A nanobody against a bacterial dihydrolipoamide acyltransferase

The surface that this nanobody covers on its target, a bacterial dihydrolipoamide acyltransferase, combines a loop near the N terminus with neighbouring strands. The loop presents a lysine, a leucine and a methionine, while the strands mix acidic and hydrophobic side chains. All structures and effects on binding described here come from computation, and none has been measured.

Target sequence: MATEIRIPKLGMSATEMTLVEWMFGDGEEVAKGDVIYTVETDKSTTEIEAQASGTIHPTGEEGKVYKVGDLIGTID

Starting nanobody: QVQLQESGGGLVQAGGSLRLSCAASGSSISNRDGGWYRQAPGKEREFVAAIDKSGLKAYADSVKGRFTISRDNAKNTVYLQMNSLKPEDTAVYYCAVDEPGSLIWDYWGQGTQVTVSS

Backbone model:
Amino acid sequence: MATEIRIPKLGMSATEMTLVEWMFGDGEEVAKGDVIYTVETDKSTTEIEAQASGTIHPTGEEGKVYKVGDLIGTID
Amino acid sequence: QVQLQESGGGLVQAGGSLRLSCAASGSSISNRDGGWYRQAPGKEREFVAAIDKSGLKAYADSVKGRFTISRDNAKNTVYLQMNSLKPEDTAVYYCAVDEPGSLIWDYWGQGTQVTVSS
């Protein structure tokens, strides 16, 4: 059962943020709680932790602006 | 239609711990994202932590490793466990939840004061 990785809601009213960096590549194993990617909000970079363990499949592009809730990967 | 009530704030010595609760009423939070923000005197309200409906967690750099956000959908509650508190953490802490599918935080609590003394 795949777990979806989506852009989180971090700003007071901001609806977009930049995907900065993935910490893992496609097909790598992650554990719940690992930092899996970073996003740029307002004036800071925020680390996002995996909600599940499994094989990660990033699909979002580093440097691209996404809306809150956009699908950017999965954990299988 | 969702009402939020924070609790668990108070005065604590530096290095201490507090657990904040955000009890929701009026509607279930199981399909909603939750978050915690704080506002110190003379500063803008700032992001602390968020947890989405799937359990994905995010933290501000200033609290990473010390604070843990969690949720209990059965109790309709979002939590913030705050460990290793510093005077810099002194602020009013607000919880927030969204409407399902919303891009913003639609509902806010009235806040709970956290004061960390040296």

Residues are numbered sequentially along each chain, without an antibody numbering scheme. At the start, the binder's framework residues Y37, R45, F47 and W108 cover target L10, G11 and M12. CDR3 gathers around target K9, and CDR2 runs alongside target I48, E49 and Q51. Each trial is made from, and compared with, the parent sequence, meaning the best design so far.

The first trial makes the change G55H in CDR2. The variant's affinity probably sinks below that of the parent sequence. Binder G55 only grazes target Q51, and the histidine variant cannot be placed on the target with confidence. Glycine allows backbone shapes that other residues resist, but the contacts do not show whether that matters here.

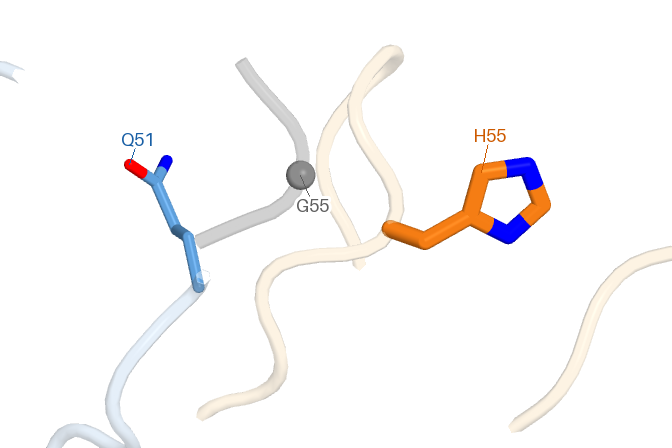
G55H is shown with target Q51, with the old side chain in gray, the new one in orange and target residues in blue. Each close-up shows one of several predicted models, with close polar atoms joined by dashes; the description keeps to bonds found in a majority of the models.

The second trial makes K57Q, also in CDR2. Predicted recognition of the target is poorer than in the parent sequence. Binder K57 forms a backbone-to-backbone hydrogen bond with target E49, and the variant has no reliable modelled position. Glutamine could make the same bond, so that contact alone does not explain the decline.

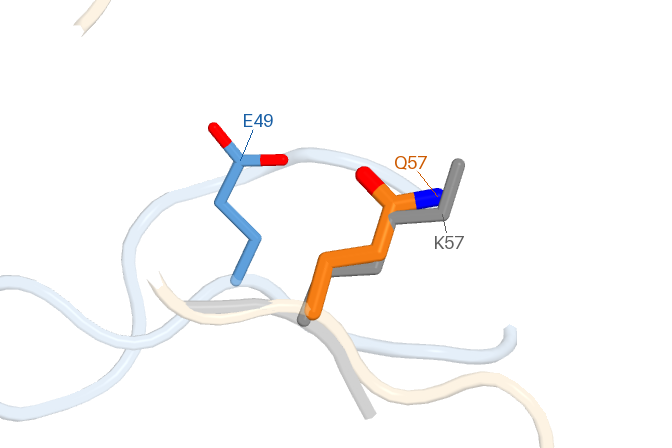
K57Q is shown with target E49, with the variant laid onto the earlier design's pose.

The third trial makes L56E, between those two positions. As a result, affinity is predicted to be lost. Binder L56 rests against target I48 and Q51, whereas the variant's placement is uncertain. A carboxylate is probably a poor substitute beside an isoleucine, where it would shed water without gaining a charged partner.

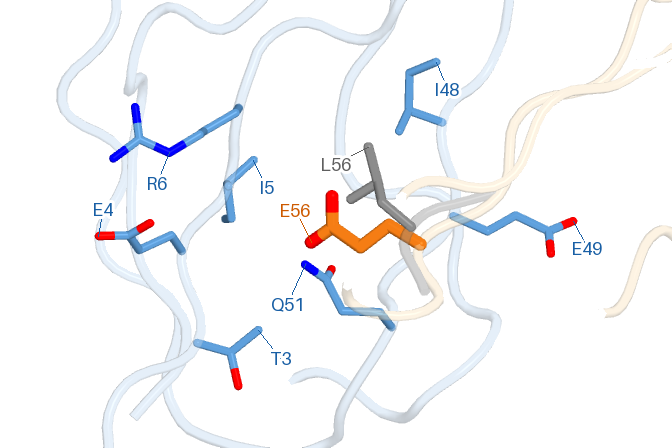
L56E, laid onto the earlier design's pose, is shown with target residues including I5, I48 and Q51.

The fourth trial makes D98V in CDR3. The computed effect on binding is a decrease. Binder D98 lies against target K9 and forms a salt bridge with it. Valine cannot pair with that charge, which plausibly explains why no convincing complex emerges.

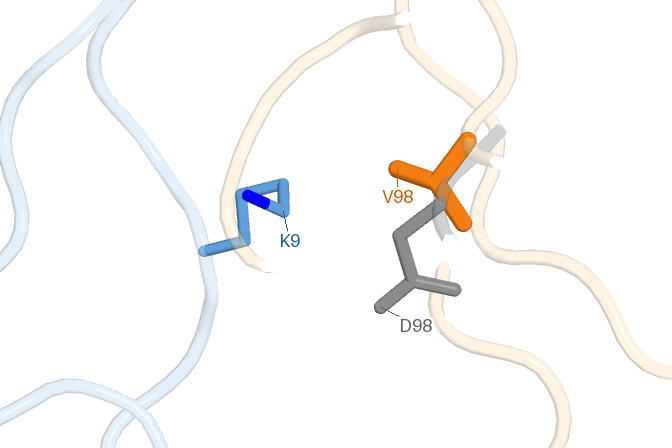
D98V is shown with target K9.

The fifth trial combines D33E in CDR1 with G55F in CDR2. Affinity probably falls below that of the parent sequence. Binder D33 and G55 have only marginal contact with target K9 and Q51, respectively. Both changes add bulk, but the variant has no dependable pose, and neither can be singled out.

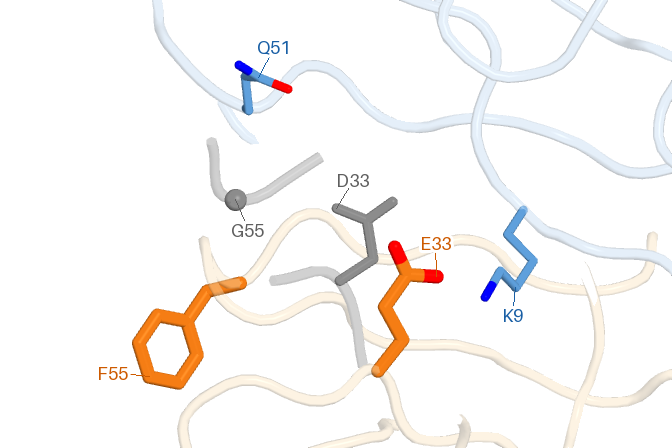
D33E and G55F are shown with target K9 and Q51.

The sixth trial makes I104D in CDR3. Modelled recognition is poorer than in the parent sequence. Binder I104 just brushes target K9 and T15. An aspartate might seem suited to a nearby lysine, yet the variant does not settle into a trustworthy position. The contacts leave this unexplained, and the starting design remains the parent sequence.

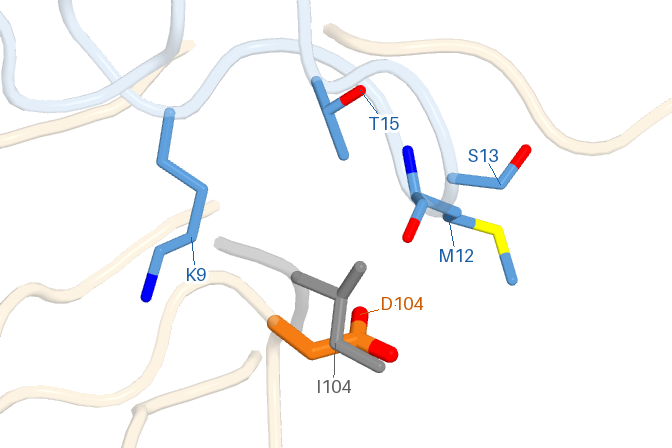
I104D is shown with target K9, M12, S13 and T15.

The seventh trial makes A50I in the binder's CDR2. With this change, predicted affinity is gained. The alanine scarcely reaches target K9, while the isoleucine sits against target L10. The larger hydrophobic side chain appears to fill spare room, outweighing the loss of close packing between binder K64 and target E47. A50I is carried forward.

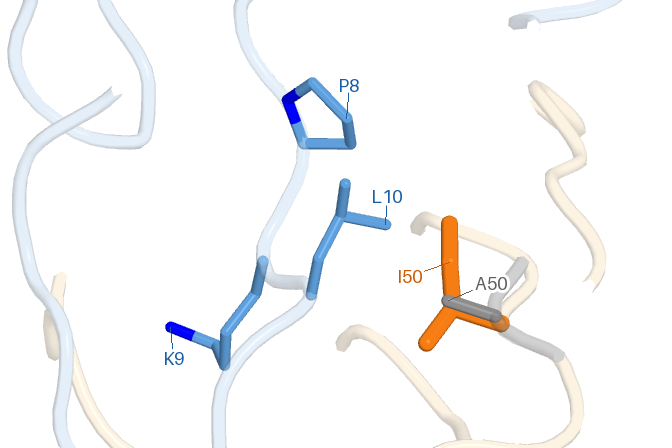
Binder A50I is shown with target P8, K9 and L10.

The eighth trial makes L103P in CDR3. The computed effect on binding is about neutral. Binder L103 touches target T15 and V68 and hydrogen-bonds to K9 through its backbone, while proline retains only the T15 contact. Elsewhere, binder D33 gains a salt bridge with target K9 and binder F47 meets target T46, which may compensate. The change is not kept.

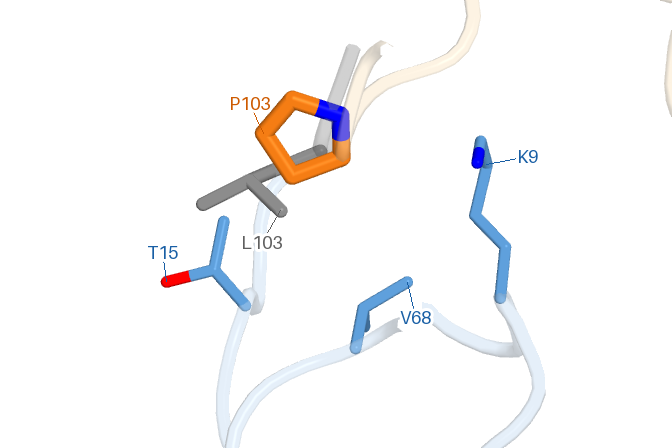
L103P is shown with target K9, T15 and V68.

The ninth trial combines G55H and K57V in CDR2. Affinity probably rises far above that of the parent sequence. Binder H55 lies against target Q51, which glycine hardly reached. Binder V57 preserves the backbone hydrogen bond to target E49 and adds packing with E49 and Q51. Its neighbours also shift: binder L56 leaves Q51 and gains target I5 and I36, while binder S54 trades its hydrogen bond to Q51 for one to the backbone of target E4.

Valine favors an extended backbone and may steady this stretch against the target strand. However, G55H alone was unfavorable in the starting design and K57V is not tried alone, so the credit belongs to the pair, in a binder that already has I50. Both changes are carried forward.

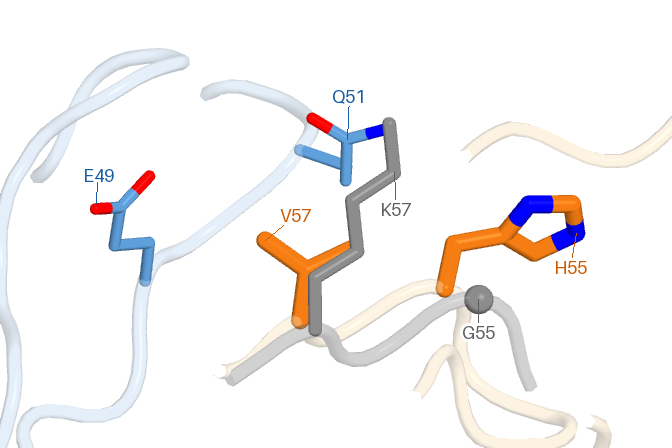
K57V and G55H are shown with target E49 and Q51.

The tenth trial makes W105F in CDR3. Predicted recognition is about equal to that of the parent sequence. Either aromatic side chain lies against target K9, so the smaller ring seems sufficient. A salt bridge from binder D33 to K9 appears again, without a net benefit. W105 stays.

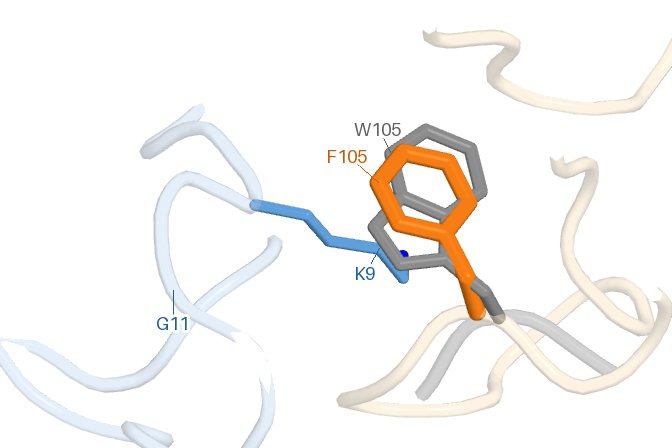
W105F is shown with target K9 and G11.

The eleventh trial makes A58I in CDR2. As a result, a large amount of affinity is predicted to be lost. Binder A58 lightly touches target L10, T46, E47 and I48, and the variant cannot be confidently positioned. Faint contact with surroundings this close probably signals a tight space, where a branched side chain would push the partners apart. A58 stays.

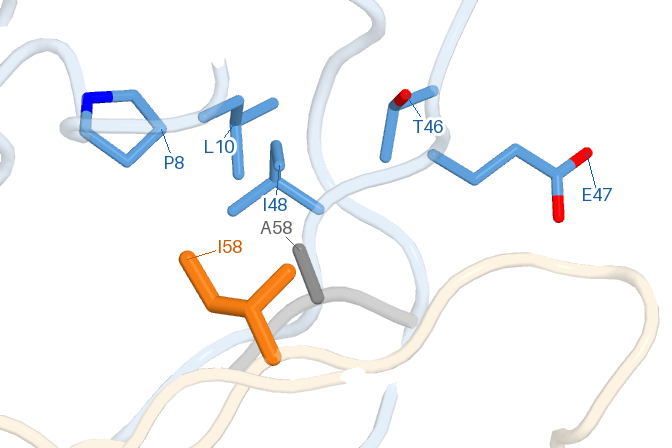
A58I is shown with target P8, L10, T46, E47 and I48.

The twelfth trial makes Y59F in CDR2. The computed change in binding is essentially none. Phenylalanine rests on target E49 as tyrosine does, suggesting that the hydroxyl contributes little. The parent sequence is retained.

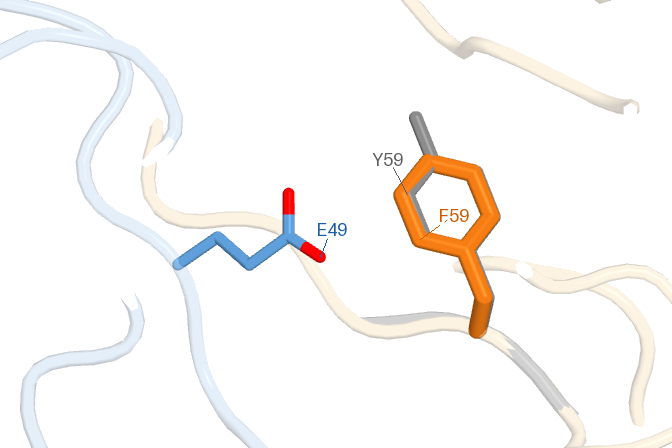
Y59F is shown with target E49.

The thirteenth trial makes Y59W at the same position. Affinity probably sinks below that of the parent sequence. Where tyrosine lies against target E49, tryptophan only skims T46, E47 and E49, and binder L56 loses its contact with target I48. The site seems to accommodate a single ring better than a double one, and Y59 stays.

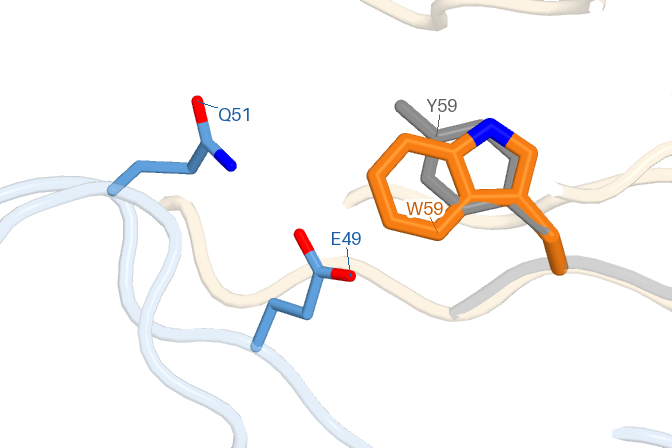
Y59W is shown with target E49 and Q51.

The fourteenth trial makes I50W in the binder's CDR2. Modelled recognition is improved over the parent sequence. Isoleucine touches target L10, whereas tryptophan spans P8, K9 and I48, linking the target's loop and strand. That broad contact probably accounts for the gain. Binder Y37 moves its hydrogen bond from the backbone of target L10 to that of G11, against which it also rests. Binder S54 loses its bond to target E4, and binder Y59 its packing with target E49. I50W is carried forward.

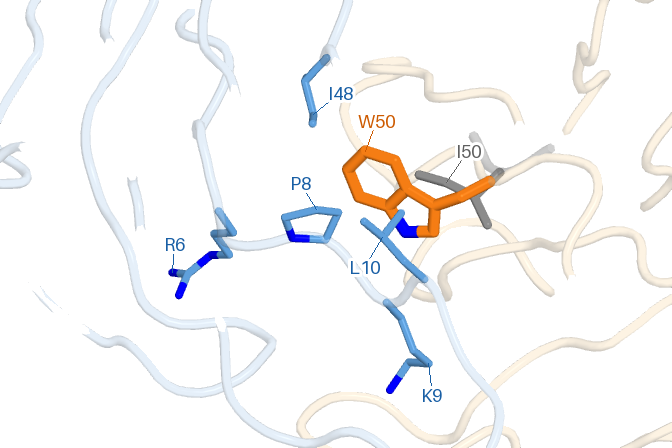
I50W is shown with target R6, P8, K9, L10 and I48.

The fifteenth trial combines D52E in CDR2 with L103F in CDR3. With these changes, much predicted affinity is lost. Binder residue 52 remains marginal, near target E4 before and T3 and E4 afterward. Binder F103 touches target V68 and G69, giving up leucine's T15 contact and backbone bond to K9.

Binder W50 also slips from target K9 toward L10, Y37 loses its bond to target G11, and L56 leaves target I36. The returning D33 salt bridge with target K9 does not make up for this. A longer acid near E4 or a bulkier residue at 103 could each disturb the fit, and the trial cannot separate them. Neither is kept.

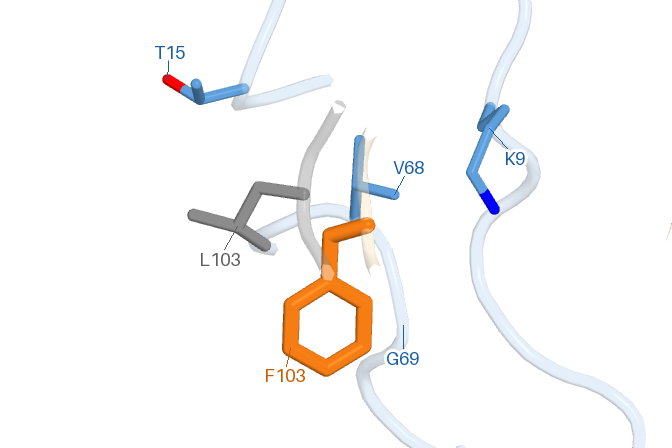
L103F is shown with target K9, T15, V68 and G69.

The sixteenth trial combines L56V in CDR2 with D98N in CDR3. The computed effect on binding is a large decrease. Binder L56 nestles among target I5, I36, I48 and A50, and binder D98 pairs with target K9, but the variant yields no reliable complex. Valine shortens the hydrophobic reach and asparagine removes the charge, so either or both may be responsible. Both changes are dropped.

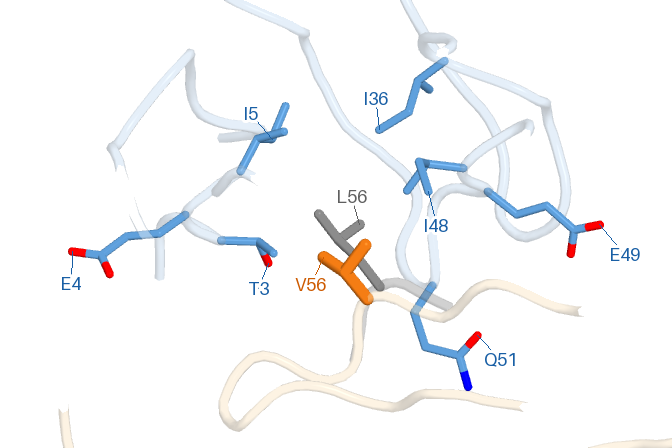
L56V is shown with target residues including I5, I36 and I48.

The best design overall comes from the fourteenth trial and differs from the start by A50W, G55H and K57V. It is predicted to bind far better than the starting nanobody, with a confidently modelled interface.

Final nanobody: QVQLQESGGGLVQAGGSLRLSCAASGSSISNRDGGWYRQAPGKEREFVAWIDKSHLVAYADSVKGRFTISRDNAKNTVYLQMNSLKPEDTAVYYCAVDEPGSLIWDYWGQGTQVTVSS

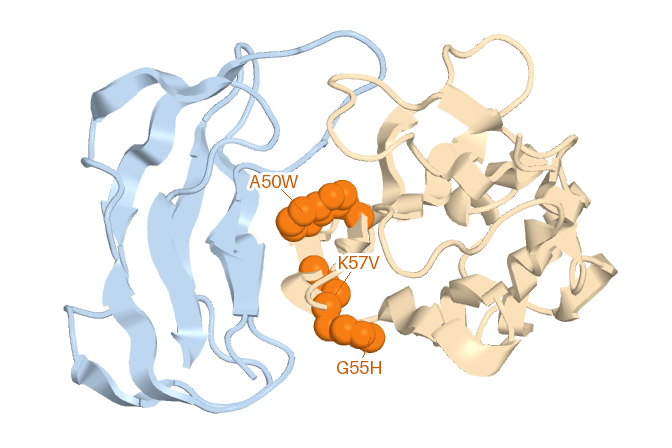
The whole final complex is shown with the target in pale blue, the binder in pale orange and the side chains that differ from the start as orange spheres.

The predictions favor a binder that holds both the target's loop and its strands. Target K9 is best met by an acid at binder position 98, an aromatic ring at 105 and backbone hydrogen bonds from residues 102 to 104. Binder Y37, R45, F47 and W108 cover target L10 to M12, although these positions are not varied. Position 50 favors a large hydrophobic side chain, with tryptophan the best of those tried, and position 56 favors leucine against the target's isoleucines. H55 and V57 are favored as a pair, with the backbone of 57 bonded to target E49. Position 58 is best left small, and 59 accepts tyrosine or phenylalanine.

The predictions argue against an acid at binder position 56 or 104, loss of the charge at 98, glutamine at 57, and added bulk at 58 or 59. They also caution against enlarging residue 55 without the accompanying valine, or making D52E and L103F together.